The target is a RelE/ParE family toxin from a type II toxin-antitoxin system: MHDVVYFRRPDSGVMPGRDYLKTLPTKVRATMVACLMAVAEAPPKRFAGGGYWEAMHGEMTGWFEVRVDGKDRMHHRLFCRLDYEAKGHDKPLLVVIAGMSKPFRTRFATSDYASVRELGEEYYAQNPRSIG

The starting binder is a nanobody of 120 residues, numbered sequentially rather than by an antibody scheme: QVQLVESGGGLVQAGGSLRLSCAASGSDFIIVVGGWYRQAPGKQREVVATSAYGGITTYADSVKGRFTISRDNDKNTVDLQMNNLKPEDTADYYCRAYVLTPDLDLYTYWGQGTQVTVSS

Predicted complex (target, then binder):
């Protein structure tokens, strides 16, 4: 079992993944939270999420995403890490780092993914971790 | 505050059916995961079935093919249809809900329970 947590930026206190979830349509937000809870209980690396939970590849190797497509014709994505080394936690963490949305039939820019990875580096830069 | 009220328990003969209903009441919430749990005398509480928002369901191996969980997001209900009941299904049945508020607070609630007795 994993605990679900939100990354909290140490300098600003901003929680990019939590703040992103607050911007989503209610049904999309509920689906994402339900997916996170199901994945955390079924250990995340073994969860066959039917397209809702995917391991990422390439420069995003080691990342996971929650994928929800809304009736708003938007792709909604939540970017997560699995952390087995967080001090002060008995259980491994499913860490929500950030999220973003894009219209159907578009791609996120390379710089968007780089920004997500930079937030991930911020999370791993300290232990105990900064979470909200 | 959210309250969960179970109904539908009772006494039934083996092979029979019951439908348990869990109604959630309160303001400004969504059930992100609803579930039914049971506890037989002298045993630990165990998960029977869960229903996640968006359609993912899980079942204990002992009830697969006999029990069906369903939810109604408009009525805020989580129901358990129990078919082909066996004496070993005798237990107190509890509804559990993970509830999300608009502020992204996640709360868990339990119902008070409803007794199911299956006679042979």
């Amino acid at each position: 079992m994993h605990d679900v947590v939100y990354f909290r930026r140490p300098d600003s206190g901003v929680m990019p993944g939590r703040d992103y979830l607050k911007t989503l349509p209610t049904k999309v937000r509920a689906t994402m939270v339900a997916c996170l809870m199901a994945v955390a209980e079924a250990p995340p690396k073994r969860f066959a999420g039917g397209g809702y939970w995917e391991a990422m590849h390439g420069e995003m190797t080691g990342w996971f995403e929650v994928r929800v497509d809304g009736k708003d014709r938007m792709h909604h994505r939540l970017f997560c890490r699995l952390d087995y080394e967080a001090k002060g936690h008995d259980k491994p963490l499913l860490v929500v780092i950030a999220g973003m949305s894009k219209p159907f039939r578009t791609r996120f820019a390379t710089s968007d993914y780089a920004s997500v990875r930079e937030l991930g580096e911020e999370y791993y830069a300290q232990n105990p971790r900064s979470i909200g | 505050q959210v309250q969960l009220v179970e109904s539908g328990g009772g006494l039934v003969q083996a092979g029979g059916s019951l439908r348990l209903s869990c109604a959630a009441s309160g303001s400004d919430f969504i059930i992100v995961v609803g579930g039914w749990y049971r506890q037989a005398p002298g045993k630990q509480r165990e998960v029977v079935a869960t229903s996640a928002y968006g359609g993912i369901t899980t079942y204990a191996d002992s009830v697969k093919g006999r029990f069906t969980i369903s939810r109604d997001n408009d009525k805020n209900t989580v129901d358990l249809q129990m078919n082909n009941l066996k004496p070993e299904d005798t237990a107190d049945y509890y509804c559990r809900a993970y509830v999300l508020t608009p502020d992204l607070d996640l709360y868990t609630y339990w119902g008070q329970g409803t007794q199911v007795t299956v006679s042979s």

The site centres on a helical stretch of the target from T26 to E41, where A30, V33, A34 and M37 offer a nonpolar surface. The binder's CDR1 lies against this stretch, while CDR2 meets target K27, A30, T31 and the loop residue Y52. CDR3 covers target V33 and M37 and extends to R18, L21, K22 and R29.

All structures and binding outcomes here are computational estimates, and none has been measured. Each step alters the template, meaning the best design so far, and is compared with it.

The first step is A52P, and relative to the template, predicted binding improves. In CDR2, alanine and proline alike only graze target A34, so the contacts do not explain the gain. Proline restricts the backbone and may steady the loop in a useful shape. The change is carried forward.

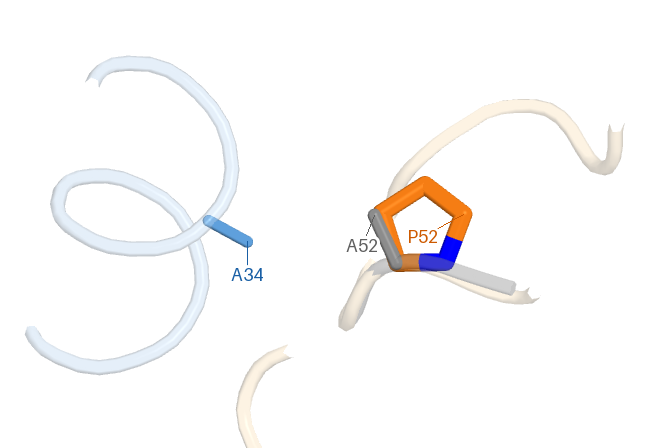
A52P beside target A34, with the old side chain in gray, the new one in orange and the target in blue. In every panel, a dashed line is a polar contact in that particular model; the description keeps to bonds found in a majority of the models.

Taken on its own, Y53V is predicted to disfavor binding. The CDR2 tyrosine rests against target K27, A30 and T31, and valine keeps only the latter two. It is probably too short to reach the lysine, whose long hydrocarbon stem can support an aromatic ring. The template keeps Y53.

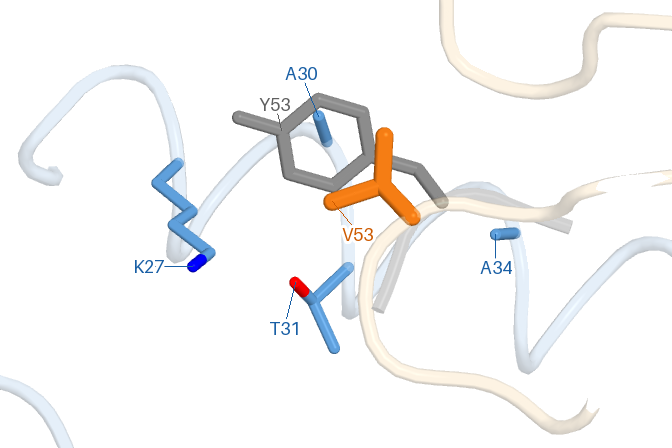
Y53V with target K27, A30, T31 and A34.

Once Y53R is in place, the binder is expected to hold the target far more loosely. No reliable bound arrangement emerges, so the new contacts are unknown. Arginine has the length that valine lacks, but it gives up the ring and would bring a positive charge near target K27, either of which could hurt. The change is dropped.

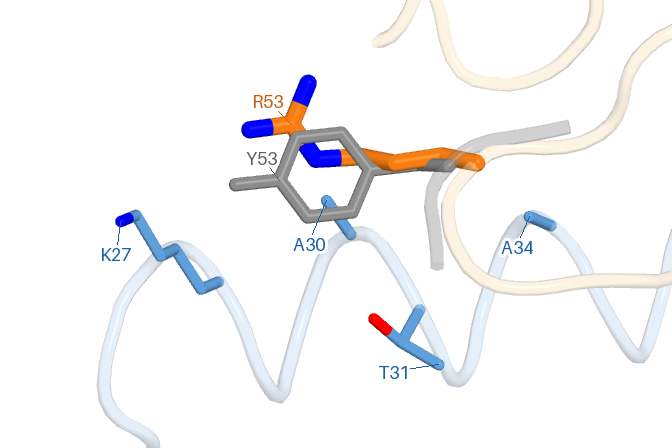
Y53R with target K27, A30, T31 and A34.

For binder V33A, the direction of predicted binding is sharply downward. This CDR1 valine leans on target M37, and with alanine the complex cannot be modelled with confidence. Removing two methyl groups may leave a gap in the nonpolar interface or loosen the loop itself. Valine stays.

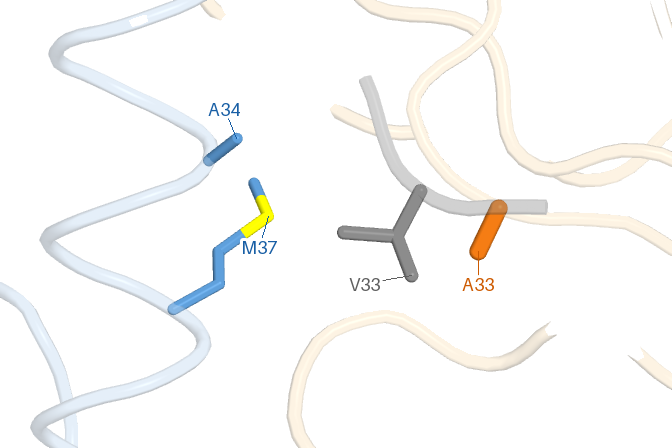
Binder V33A with target A34 and M37.

The next step is V32Y+L104Q, and against the template, predicted binding deteriorates greatly. Binder V32 had fitted against target A30, V33 and A34, and binder L104 against R18, L21, K22 and R29. The variant has no dependable placement. Tyrosine may crowd the helix, and glutamine may be too polar for its neighbours, but the two effects cannot be separated. Neither change is kept.

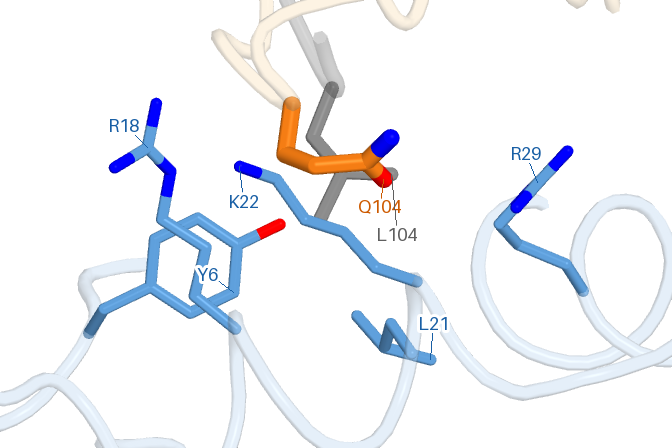
L104Q among target Y6, R18, L21, K22 and R29.

By itself, V32M appears in the predictions to disfavor binding strongly. The valine's contacts with target A30, V33 and A34 give way to an uncertain complex. Alanines allow a partner to approach a helix closely, which may leave room for compact valine but not for the longer methionine. The template is unchanged.

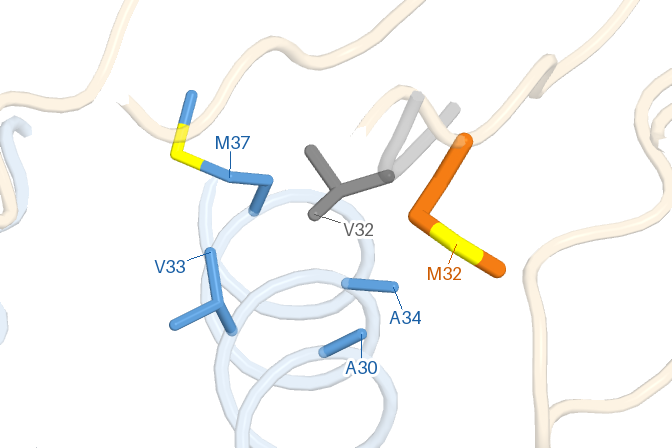
V32M facing target A30, V33, A34 and M37.

With Y53D introduced, the binder is predicted to bind much more weakly. The tyrosine had covered target K27, A30 and T31, whereas the aspartate variant cannot be placed reliably. An acid might seem a natural partner for K27, yet both charges fare badly here, suggesting that the ring's broad surface is what matters. Y53 remains.

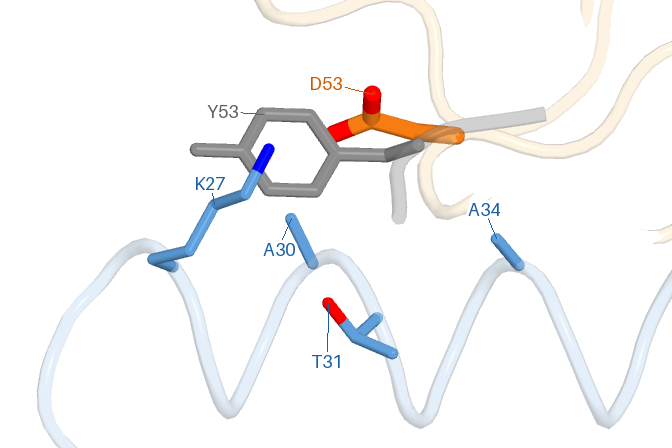
Y53D with target K27, A30, T31 and A34.

For G55V+L100I, computed binding moves downward. Binder G55 only brushes target Y52, while valine presses against both C35 and Y52. In CDR3, isoleucine keeps the leucine's contact with target V33 but loses R29.

The whole binder also shifts. Its Y37 gains a hydrogen bond and its R96 a salt bridge, both to target E41, and its I56 meets target F47. Meanwhile binder V32 leaves target A30 and V33, and binder V33 leaves M37. The new contacts apparently fail to repay the loss of CDR1 packing, though neither change can be blamed alone. Both are set aside.

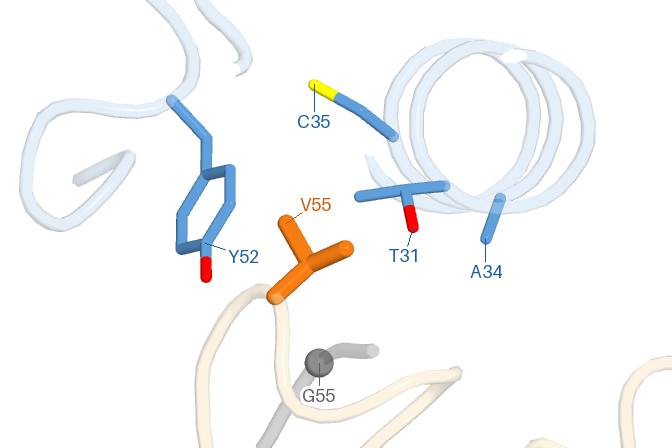
G55V near target T31, A34, C35 and Y52.

L104M comes next, and relative to the template, modelled binding improves. Methionine lies among the same target residues as leucine, namely R18, L21, K22 and R29, while binder I30 loses its packing against target A30. The contacts alone do not account for the gain. A flexible, unbranched chain may settle better between L21 and the hydrocarbon stems of the three basic residues. M104 joins the template.

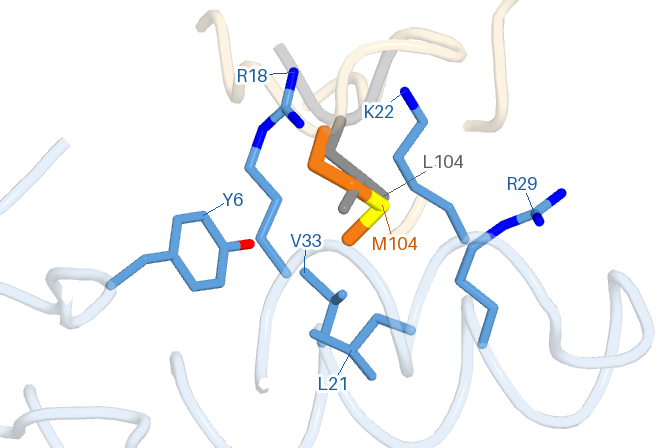
L104M among target Y6, R18, L21, K22, R29 and V33.

Taken alone on this new template, V32M is again predicted to disfavor binding strongly. Valine here touches target A30 and V33, and methionine once more yields no trustworthy complex. The repeat suggests a local limit on space that the CDR3 change does not relieve. V32 is retained.

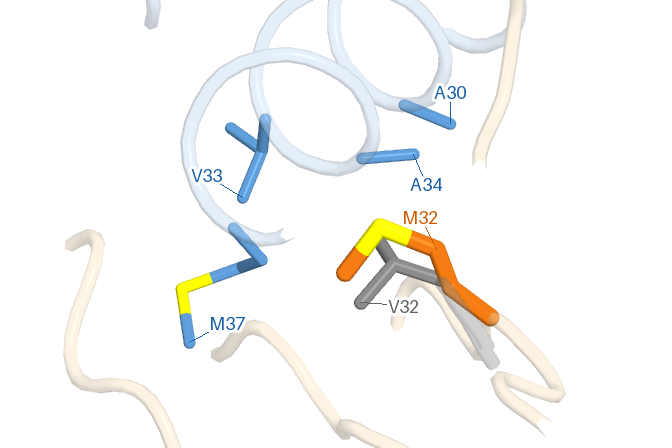
V32M facing target A30, V33, A34 and M37.

Once L106I is made, the binder is expected to hold the target more tightly. Leucine at this CDR3 position contacts target M37, and isoleucine spans both V33 and M37. Nearby, binder V33 trades target M37 for A34, and binder Y98 gains packing and a hydrogen bond with target E41. Moving the branch closer to the backbone seems to improve the fit along the helix without adding bulk. The change is kept.

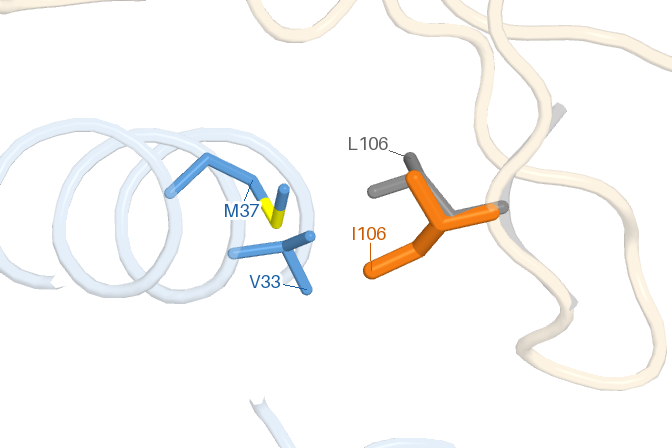
L106I against target V33 and M37.

For G54I, the direction of predicted binding is steeply downward. In the template, this CDR2 glycine forms a backbone hydrogen bond to target Y52. Isoleucine replaces it with packing against target T31, A34, C35 and Y52. Binder I30 gains target A30 and binder Y53 trades K27 for A34, but binder V32 loses A30 and binder V33 loses A34. The added bulk probably disturbs the seating of both loops. Glycine stays.

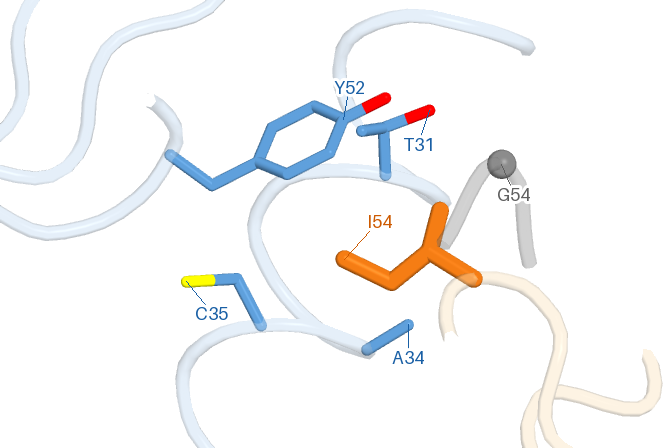
G54I with target T31, A34, C35 and Y52.

The following step is V32N+Y98R, and compared with the template, predicted binding deteriorates. Where valine lay against target A30, V33 and A34, asparagine hydrogen-bonds to the A30 backbone and touches V33 and M37. Arginine keeps the tyrosine's contact with target M37 and meets E41 through a salt bridge instead of packing and a hydrogen bond. Binder V33 regains target M37, but the bond from binder G54 to target Y52 disappears. The new polar pairings may not cover the cost of shedding water, though each change's share is unknown. Neither is retained.

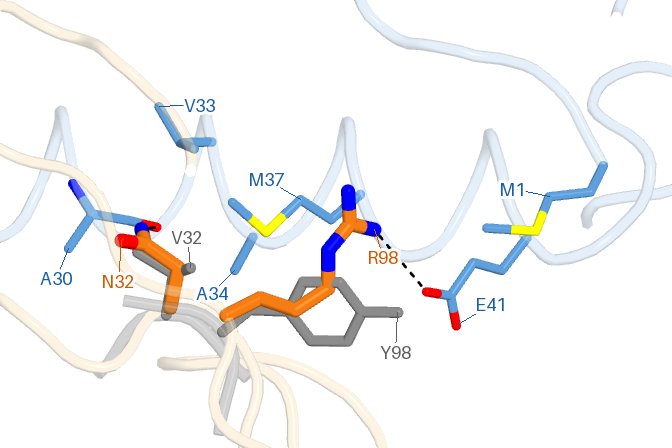
V32N+Y98R with target M1, A30, V33, A34, M37 and E41.

On its own, G54P is computed to disfavor binding. Proline only skims target T31 and Y52, and the glycine's hydrogen bond is gone. Binder Y53 leaves target K27 and A30 for Y52, and binder Y98 loses its hydrogen bond to target E41. Both replacements at position 54 forfeit the backbone bond, which suggests that it depends on glycine's small size or freedom of conformation. The template keeps G54.

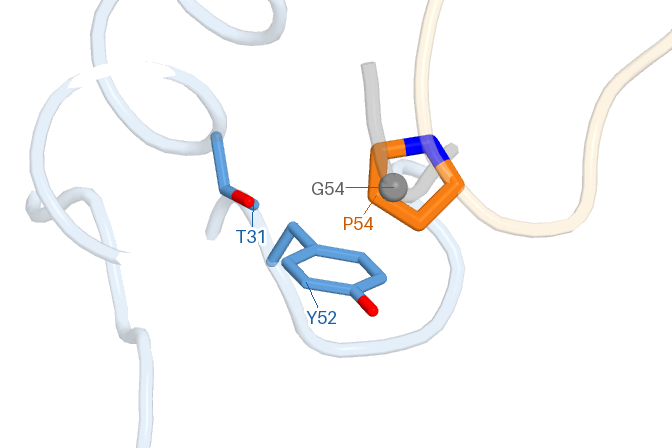
G54P beside target T31 and Y52.

With I30V+V99T in place, the binder is predicted to bind more tightly. Binder position 30 makes only glancing contact with target T26 and A30 before and after, and position 99 has no consistent target contact in either form. Elsewhere, binder D103 gains a salt bridge to target K22. An indirect adjustment of the loops is plausible, but neither change can be credited separately. Both are carried forward.

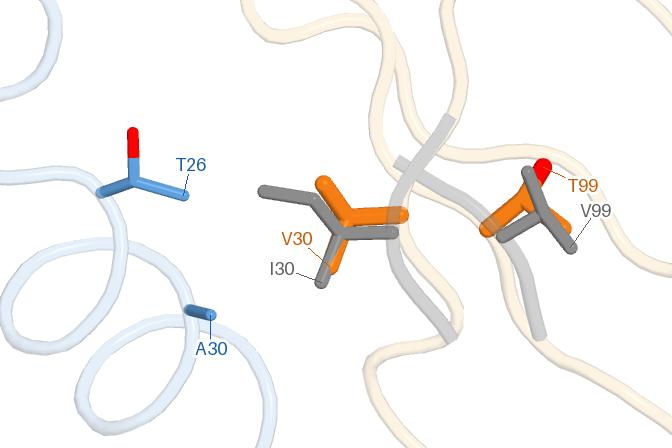
I30V+V99T, shown with target T26 and A30.

The best design overall carries I30V+A52P+V99T+L104M+L106I and is predicted to bind far better than the start, with a confidently modelled interface: QVQLVESGGGLVQAGGSLRLSCAASGSDFVIVVGGWYRQAPGKQREVVATSPYGGITTYADSVKGRFTISRDNDKNTVDLQMNNLKPEDTADYYCRAYTLTPDMDIYTYWGQGTQVTVSS

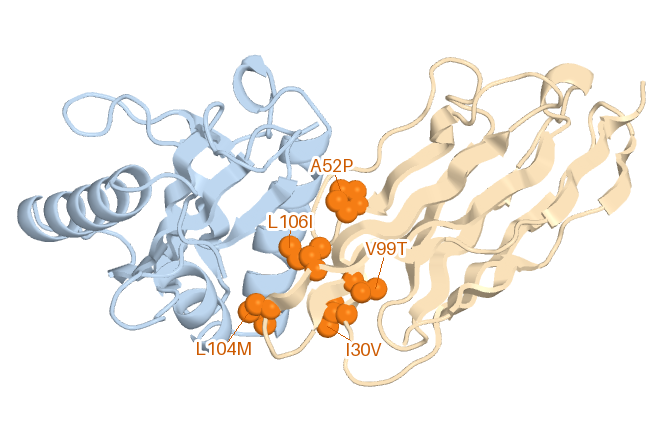
The final complex, with the target in pale blue, the binder in pale orange and the side chains that differ from the start as orange spheres.

The predictions favor compact nonpolar side chains along the target's A30, V33, A34 and M37 surface, supplied by binder V32, V33, L100 and I106. In CDR2 they favor proline at 52, tyrosine at 53 against target K27 and A30, and glycine at 54 for its backbone bond to target Y52. At binder position 104 they prefer flexible methionine, which lies among target Y6, R18, L21, K22 and R29 and hydrogen-bonds to Y6 through its backbone. Polar contacts flank this core, with binder R96 and Y98 meeting target E41 and binder D103 meeting K22.

The predictions disfavor lengthening binder V32, shrinking binder V33, placing a short or charged residue at 53, and replacing G54. New contacts tend not to pay when they come at the expense of close packing on the helix or the backbone bond to target Y52.